# Substitutions in a nanobody against acylphosphatase

Target, acylphosphatase: MEKQCSKFIVSGHVQGVGFCYHTSHQGLKLGLTGYAKNLNNGDVEVVACGTPERLEELYLWLQEGPKTASVRQVRRLSSELEHDYQGFEIL

Starting nanobody: EVQLVESGGGLVQPGGSLTLSCAASGFTFSEYFMAWYRQAPGKKRELVAFITVRGNTLYMDSVKGRFTISRDNAKNSVYLQMNSLRAEDTAVYYCAAYERGSPPYSWGQGTLVTVSS

Predicted complex (target, then binder):
């Protein structure tokens, strides 16, 4: 399978509740690279790169997130492979 | 030992309804995400519906508004209510479970749904 990247925009009560930390941990556990970043509007932006199968597994996990978060919606946006991330960072 | 047993498949006419059930054992059901997948002849297995521990759901586009996934933690069961069935819904339907996004999925043996006049 070819490596690809996806961007996810996660809305809900997702900031200040450990969401980015747990997302980075889940991403690393799945063998993905990328980042999780708090946006000024209260959403979290997640970019992840890896196989399509592992990206789908992250997408499904994001539908609930960690126990401390309340996810309302996860929008999956197309993304082009432009960057080679080292691990899964919190920005 | 994890076991998933699907039931409720059968032959139904277009426009009809079926309810699929999946009985789970061998794990703490309330801590697992649950899904229904299907596989038609000559096609790859595809996600149909997904439900999290807290009840958030995701559906493939072609079944939105027609199919409903639900779970009953007291009965260790997940269900798929299928309405307005179409010929293209003909497939073997599989129940799947995984611990909060931890691969690999555990799979059942499947239940056949045939939608035909």
């Amino acid at each position: 399978m070819e490596k690809q990247c996806s961007k996810f925009i996660v809305s809900g009560h997702v900031q200040g509740v450990g969401f980015c930390y747990h997302t980075s941990h889940q991403g690393l556990k799945l063998g993905l690279t990328g980042y999780a970043k708090n946006l000024n509007n209260g959403d979290v932006e997640v970019v992840a790169c890896g196989t399509p199968e592992r990206l789908e597994e992250l997408y499904l996990w994001l539908q609930e997130g960690p126990k401390t978060a309340s996810v309302r919606q996860v929008r999956r946006l197309s993304s082009e492979l432009e960057h080679d991330y080292q691990g899964f960072e919190i920005l | 030992e994890v076991q998933l047993v699907e039931s409720g498949g059968g032959l139904v006419q277009p426009g009809g309804s079926l309810t699929l059930s999946c009985a789970a054992s061998g794990f703490t059901f309330s801590e697992y995400f649950m899904a229904w997948y299907r596989q038609a002849p000559g096609k790859k297995r595809e996600l149909v519906a997904f439900i999290t521990v807290r009840g958030n759901t995701l559906y493939m586009d072609s079944v939105k508004g027609r199919f409903t996934i639900s779970r009953d933690n007291a009965k260790n069961s997940v269900y798929l209510q299928m309405n307005s069935l179409r010929a293209e819904d003909t497939a073997v339907y599989y129940c799947a479970a995984y611990e909060r996004g931890s691969p690999p999925y555990s799979w059942g043996q499947g239940t056949l749904v045939t939608v035909s006049s």

The site covers helical target residues Gln26, Lys29 and Leu30, a helical stretch from Glu53 to Glu64, and the following loop, which leads to Arg72 in a strand. Numbering is sequential along each chain and follows no antibody scheme. All structures and outcomes here are computed predictions, not lab results.

## F33L

With F33L in place, the binder is predicted to underperform the running best, here the starting design. Phe33 in CDR1 rests against target Trp61 and Glu64. The mutant cannot be placed reliably, so its contacts offer no explanation. It is dropped.

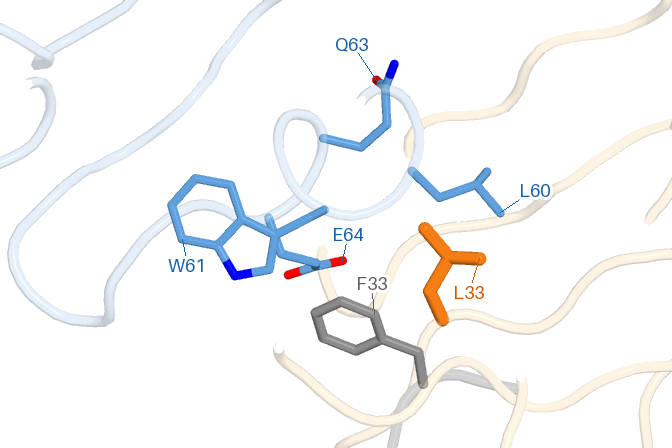
F33L near target Leu60, Trp61, Gln63 and Glu64, with the old side chain gray, the new one orange and target residues blue. The close-ups each come from a single predicted structure, whose polar contacts are dashed; the discussion ignores those that don't recur across predictions.

## F50V

For F50V, the computed verdict is a loss. Phe50 in CDR2 lies against target Leu60 and Gln63. Valine may be too short to cover this patch, although the mutant's placement is uncertain. Phe50 stays.

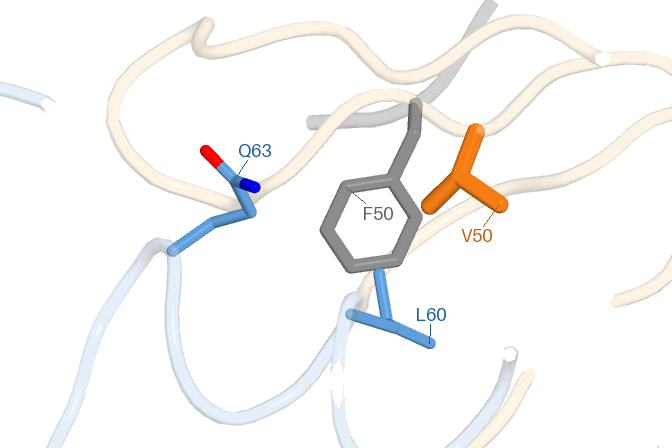
F50V beside target Leu60 and Gln63.

## V53T+L58V

Following V53T+L58V, both in CDR2, the binder is expected to bind more tightly. Thr53 keeps valine's backbone hydrogen bond to target Glu64 and adds one through its hydroxyl. Leu58 touches target Tyr59, whereas Val58 also meets Leu60 and Gln63, perhaps because a shorter side chain lets the helix sit closer.

Framework Leu47 gains contact with target Leu60, while binder Arg54 loses bonds to target Glu64 and Pro66. Either substitution could drive the gain, and both are carried forward.

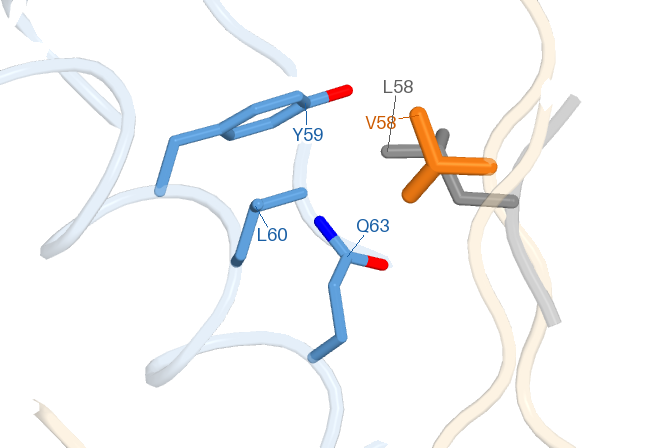
L58V beside target Tyr59, Leu60 and Gln63.

## T57I+Y98K+P103L

As for T57I+Y98K+P103L, the binder ends up with better predicted binding. In CDR3, position 98 trades packing against target Leu60 for a salt bridge to Glu57. Position 103 moves from target Glu57 to Leu30, a natural partner for leucine. In CDR2, position 57 loses a faint contact with target Gln63. Better matching of charged and nonpolar surfaces may explain the gain. All three are kept.

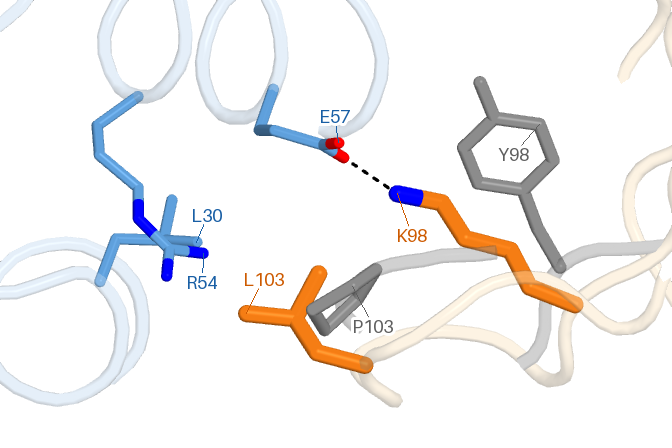
P103L and Y98K near target Leu30, Arg54 and Glu57, with the old binder laid onto the new pose.

## R54L+L103D

Here is the call for R54L+L103D: predicted binding is down. Binder Arg54 hydrogen-bonds to the backbone of target Lys67 and Ala69, which a leucine side chain cannot do, and Leu54 only grazes target Val71. Binder Asp103 gives up the nonpolar contact with target Leu30, and the salt bridge from binder Lys98 also disappears. Neither substitution is kept.

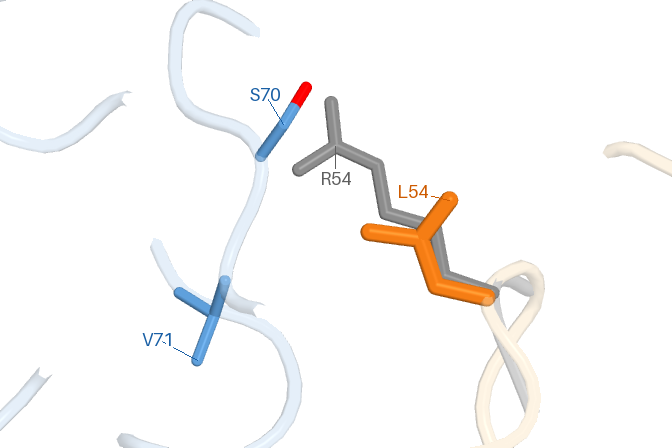
R54L near target Ser70 and Val71, with the old binder laid onto the new pose.

## P104R+Y105D

The modelled effect of P104R+Y105D on binding, judged against the running best, is an improvement. Neither proline nor arginine at CDR3 position 104 holds a lasting target contact. Binder Tyr105 brushes target Glu57 and Leu60, while Asp105 puts a negative charge near Glu57, which is normally unfavorable. Binder Leu103 gains contact with target Lys29, but the contacts do not clearly explain the result. The pair is carried forward.

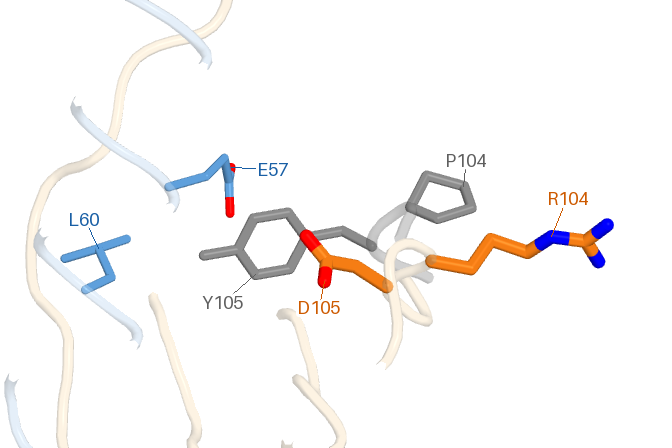
Y105D and P104R with target Glu57 and Leu60.

## F33G

With F33G in place, the binder is predicted to outperform the running best. The ring's packing against target Trp61 and Glu64 is gone, and Gly33 scarcely reaches Glu64. However, binder Leu47, Lys98 and Arg100 gain packing against target Glu56, Leu60 and Glu64, respectively. Removing bulk may let the surrounding surface settle, despite some lost polar contacts. Gly33 is kept.

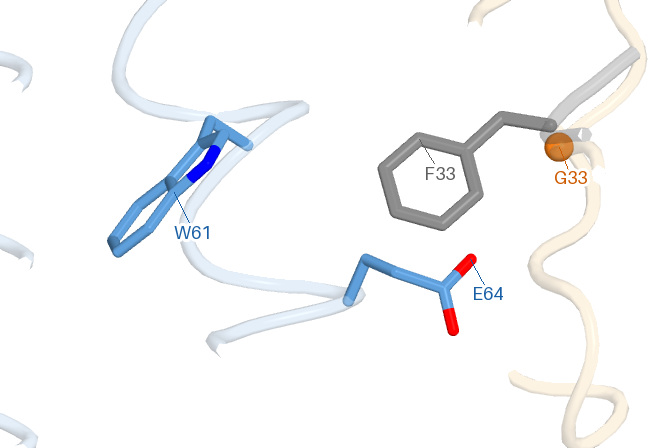
F33G beside target Trp61 and Glu64.

## V58I+R100K

For V58I+R100K, the computed verdict is a large loss. Arg100 in CDR3 forms a salt bridge with target Glu64 and a hydrogen bond to the Gly65 backbone. Lys100 makes neither and bonds to the backbone of target Ala69 instead, suggesting that charge alone cannot replace arginine's broad, flat tip. Binder Ile58 also loses valine's contact with target Leu60, so either substitution may be responsible. Both are dropped.

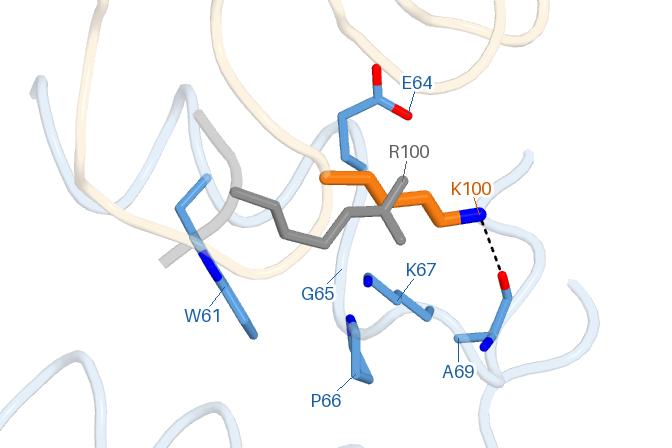
R100K with target Glu64, Gly65, Pro66, Lys67 and Ala69.

## F50W

Following F50W, the binder is expected to bind far less tightly. Trp50 keeps phenylalanine's contact with target Leu60, hydrogen-bonds to its backbone and touches Gln63. Elsewhere, binder Lys44, Leu47 and Lys98 lose contacts with target Glu53, Glu56 and Leu60, respectively. The larger ring may hold its neighbors away from the helix. Phe50 stays.

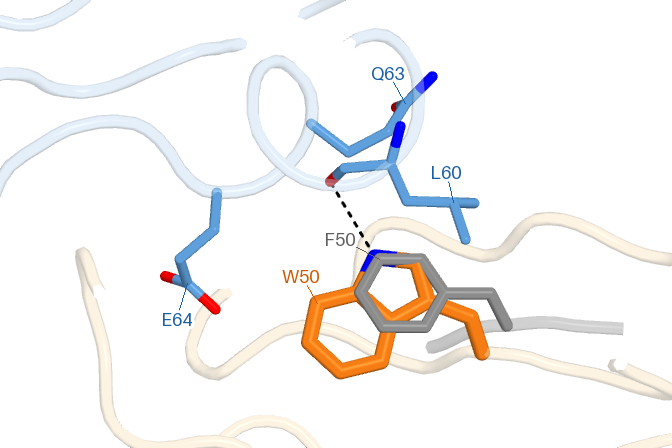
F50W beside target Leu60, Gln63 and Glu64.

## V58T+G101S

As for V58T+G101S, the binder ends up with much worse predicted binding. Binder Thr58 is shaped like valine but polar, and it retains target Tyr59 while losing Leu60 and Gln63. In CDR3, Ser101 preserves glycine's backbone hydrogen bond to target Lys29. The contacts point toward position 58, though its effect is not isolated. The mutant is set aside.

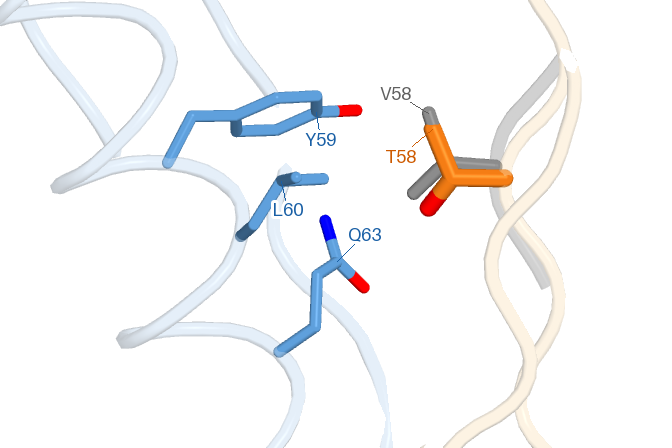
V58T beside target Tyr59, Leu60 and Gln63.

## V58L+L103V

Here is the call for V58L+L103V: predicted binding is down. Restoring binder Leu58 narrows that position's contacts to target Tyr59, as in the starting design, and binder Asn56 loses its bond to the target Gln63 backbone. Binder Val103, like leucine, touches target Lys29 and Leu30. A poorer fit around position 58 is plausible. The running best is unchanged.

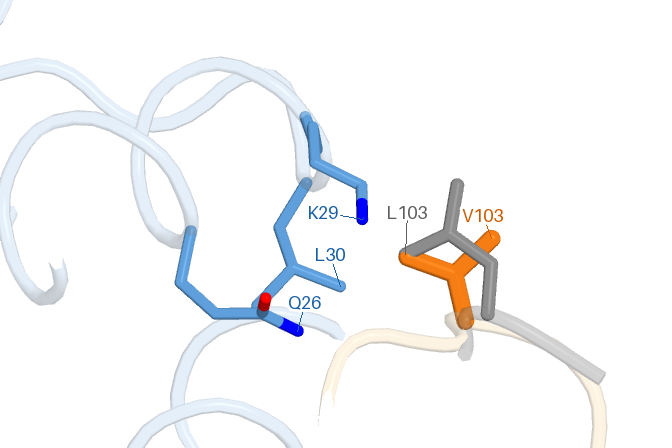
L103V near target Gln26, Lys29 and Leu30.

## N56W+K98L

The modelled effect of N56W+K98L on binding is a large reduction. Asn56 in CDR2 hydrogen-bonds to the backbone of target Gln63 and Val71, while binder Lys98 lies against target Leu60. The mutant removes a compact amide and a positive charge, but it has no dependable pose to show which matters. Both substitutions are dropped.

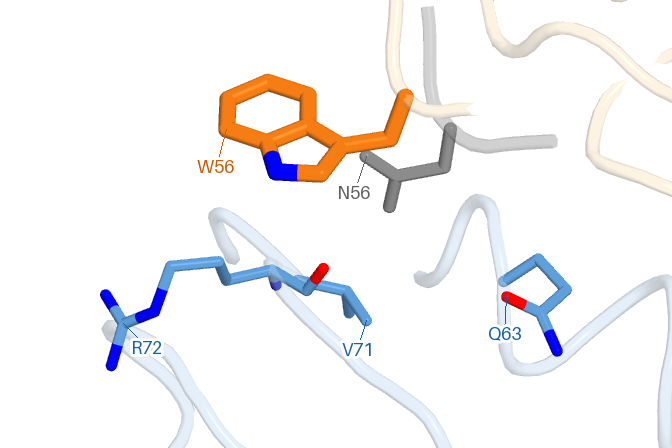
N56W near target Gln63, Val71 and Arg72.

## G33A+T52S

With G33A+T52S in place, the binder is predicted to outperform the running best. Ala33 packs against target Glu64, which glycine hardly reaches. In CDR2, Ser52 keeps threonine's contact with Glu64 but releases target Gln63, and the backbone of binder Gly101 gains a hydrogen bond to target Gln26. Adding a methyl group at one position and removing one at the other may improve the fit around Glu64. Both are carried forward.

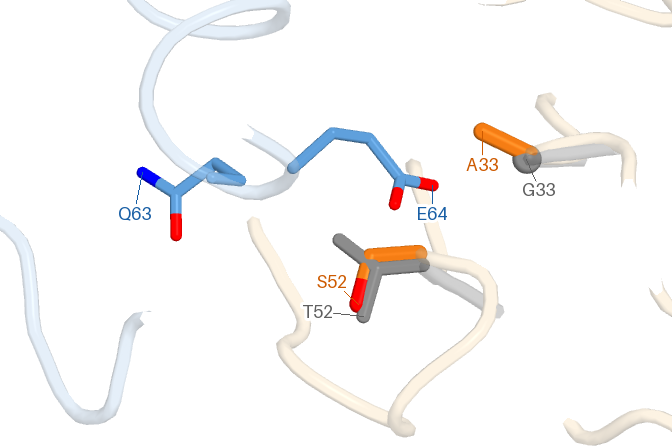
T52S and G33A beside target Gln63 and Glu64.

## S52T+V58Q

For S52T+V58Q, the computed verdict is a large loss. Binder Thr52 regains target Gln63. Binder Gln58 hydrogen-bonds to target Tyr59 but gives up valine's packing against Leu60 and Gln63, and binder Leu47, Asn56 and Gly101 lose contacts too. The new interactions apparently cannot compensate. Neither substitution is kept.

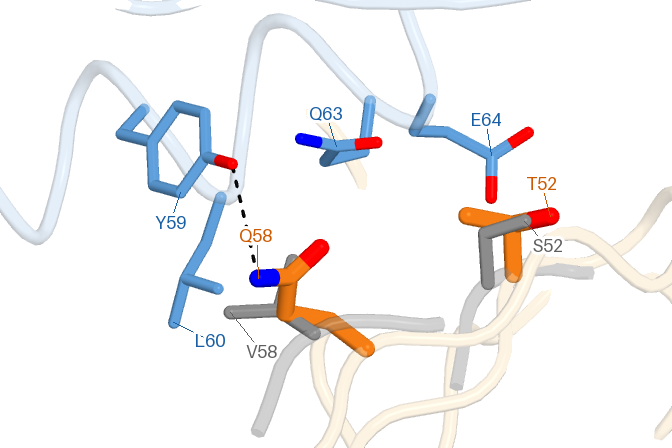
V58Q and S52T with target Tyr59, Leu60, Gln63 and Glu64.

## E31L+F50W

Following E31L+F50W, the binder is expected to bind much more weakly. In CDR1, Leu31 loses glutamate's marginal contact with target Lys67. Binder Trp50 still covers target Leu60 and Gln63, but binder Leu47 again parts from target Glu56, and CDR3 loses contacts with target Gln26 and Lys29. Given its earlier result alone, F50W is the likelier cause. The mutant is dropped.

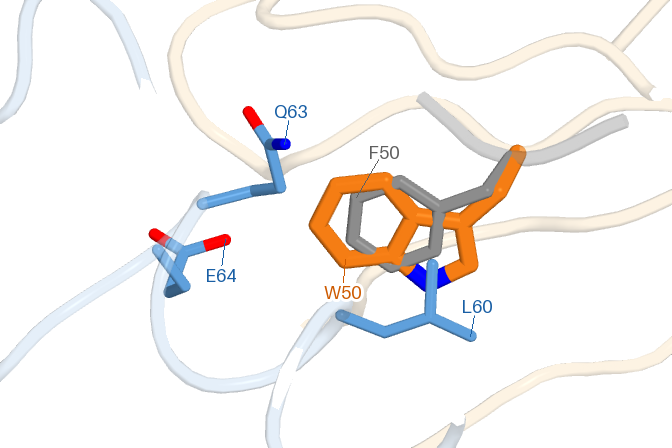
F50W with target Leu60, Gln63 and Glu64.

## R54N+R100K

As for R54N+R100K, the binder ends up with far worse predicted binding. Binder Arg54 rests on target Ser70, whereas Asn54 only skims Ser70 and Val71. Binder Lys100 keeps target Lys67 but loses arginine's links to Glu64, Gly65 and Pro66. Together they probably loosen the hold on the target loop. Both arginines stay.

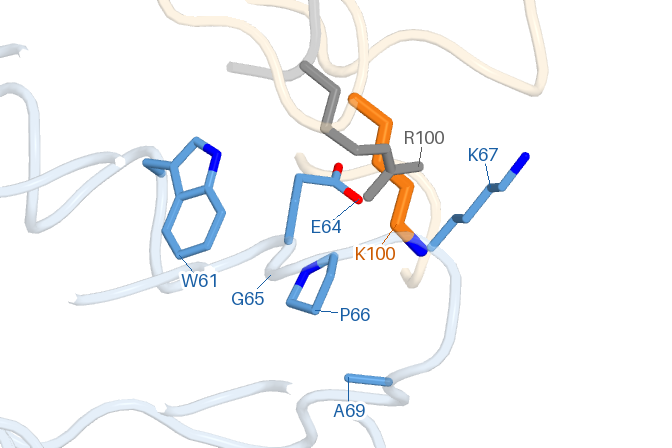
R100K near target Glu64, Gly65, Pro66 and Lys67.

## Final design

The overall best carries F33A+T52S+V53T+T57I+L58V+Y98K+P103L+P104R+Y105D. It is predicted to bind far better than the start, with a confidently modelled interface.

Final sequence: EVQLVESGGGLVQPGGSLTLSCAASGFTFSEYAMAWYRQAPGKKRELVAFISTRGNIVYMDSVKGRFTISRDNAKNSVYLQMNSLRAEDTAVYYCAAKERGSLRDSWGQGTLVTVSS

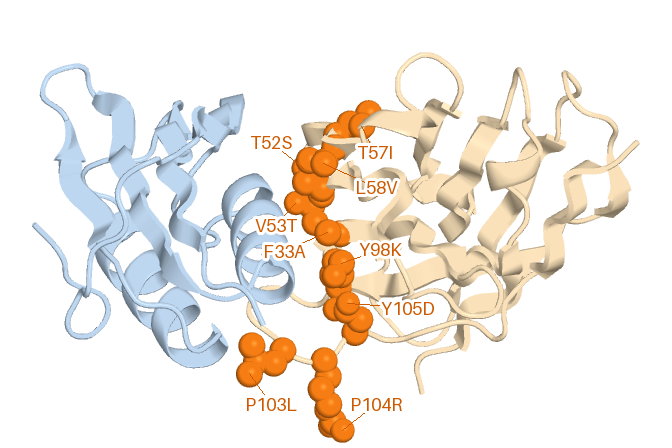
The final complex, with the target pale blue, the binder pale orange and side chains that differ from the start as orange spheres.

## What this target wants

Against target Tyr59, Leu60 and Gln63, the predictions favor closely sized nonpolar side chains: binder Phe50 and Val58, supported by Leu47. Around target Glu64, they favor small residues at binder positions 33 and 52, a hydroxyl at 53, and Arg100 for a salt bridge. Binder Arg54, Asn56 and Arg100 engage the adjoining target loop. The favored CDR3 also pairs Lys98 with target Glu57, the Gly101 backbone with target Gln26 and Lys29, and Leu103 with target Lys29 and Leu30.

In the binder, the predictions argue most directly against leucine at 33 and valine or tryptophan at 50. They also disfavor replacing Val58 with a larger or polar residue, exchanging Arg100 for lysine, and giving up Arg54, Asn56, Lys98 or Leu103, although those lessons come from combined substitutions and are less certain.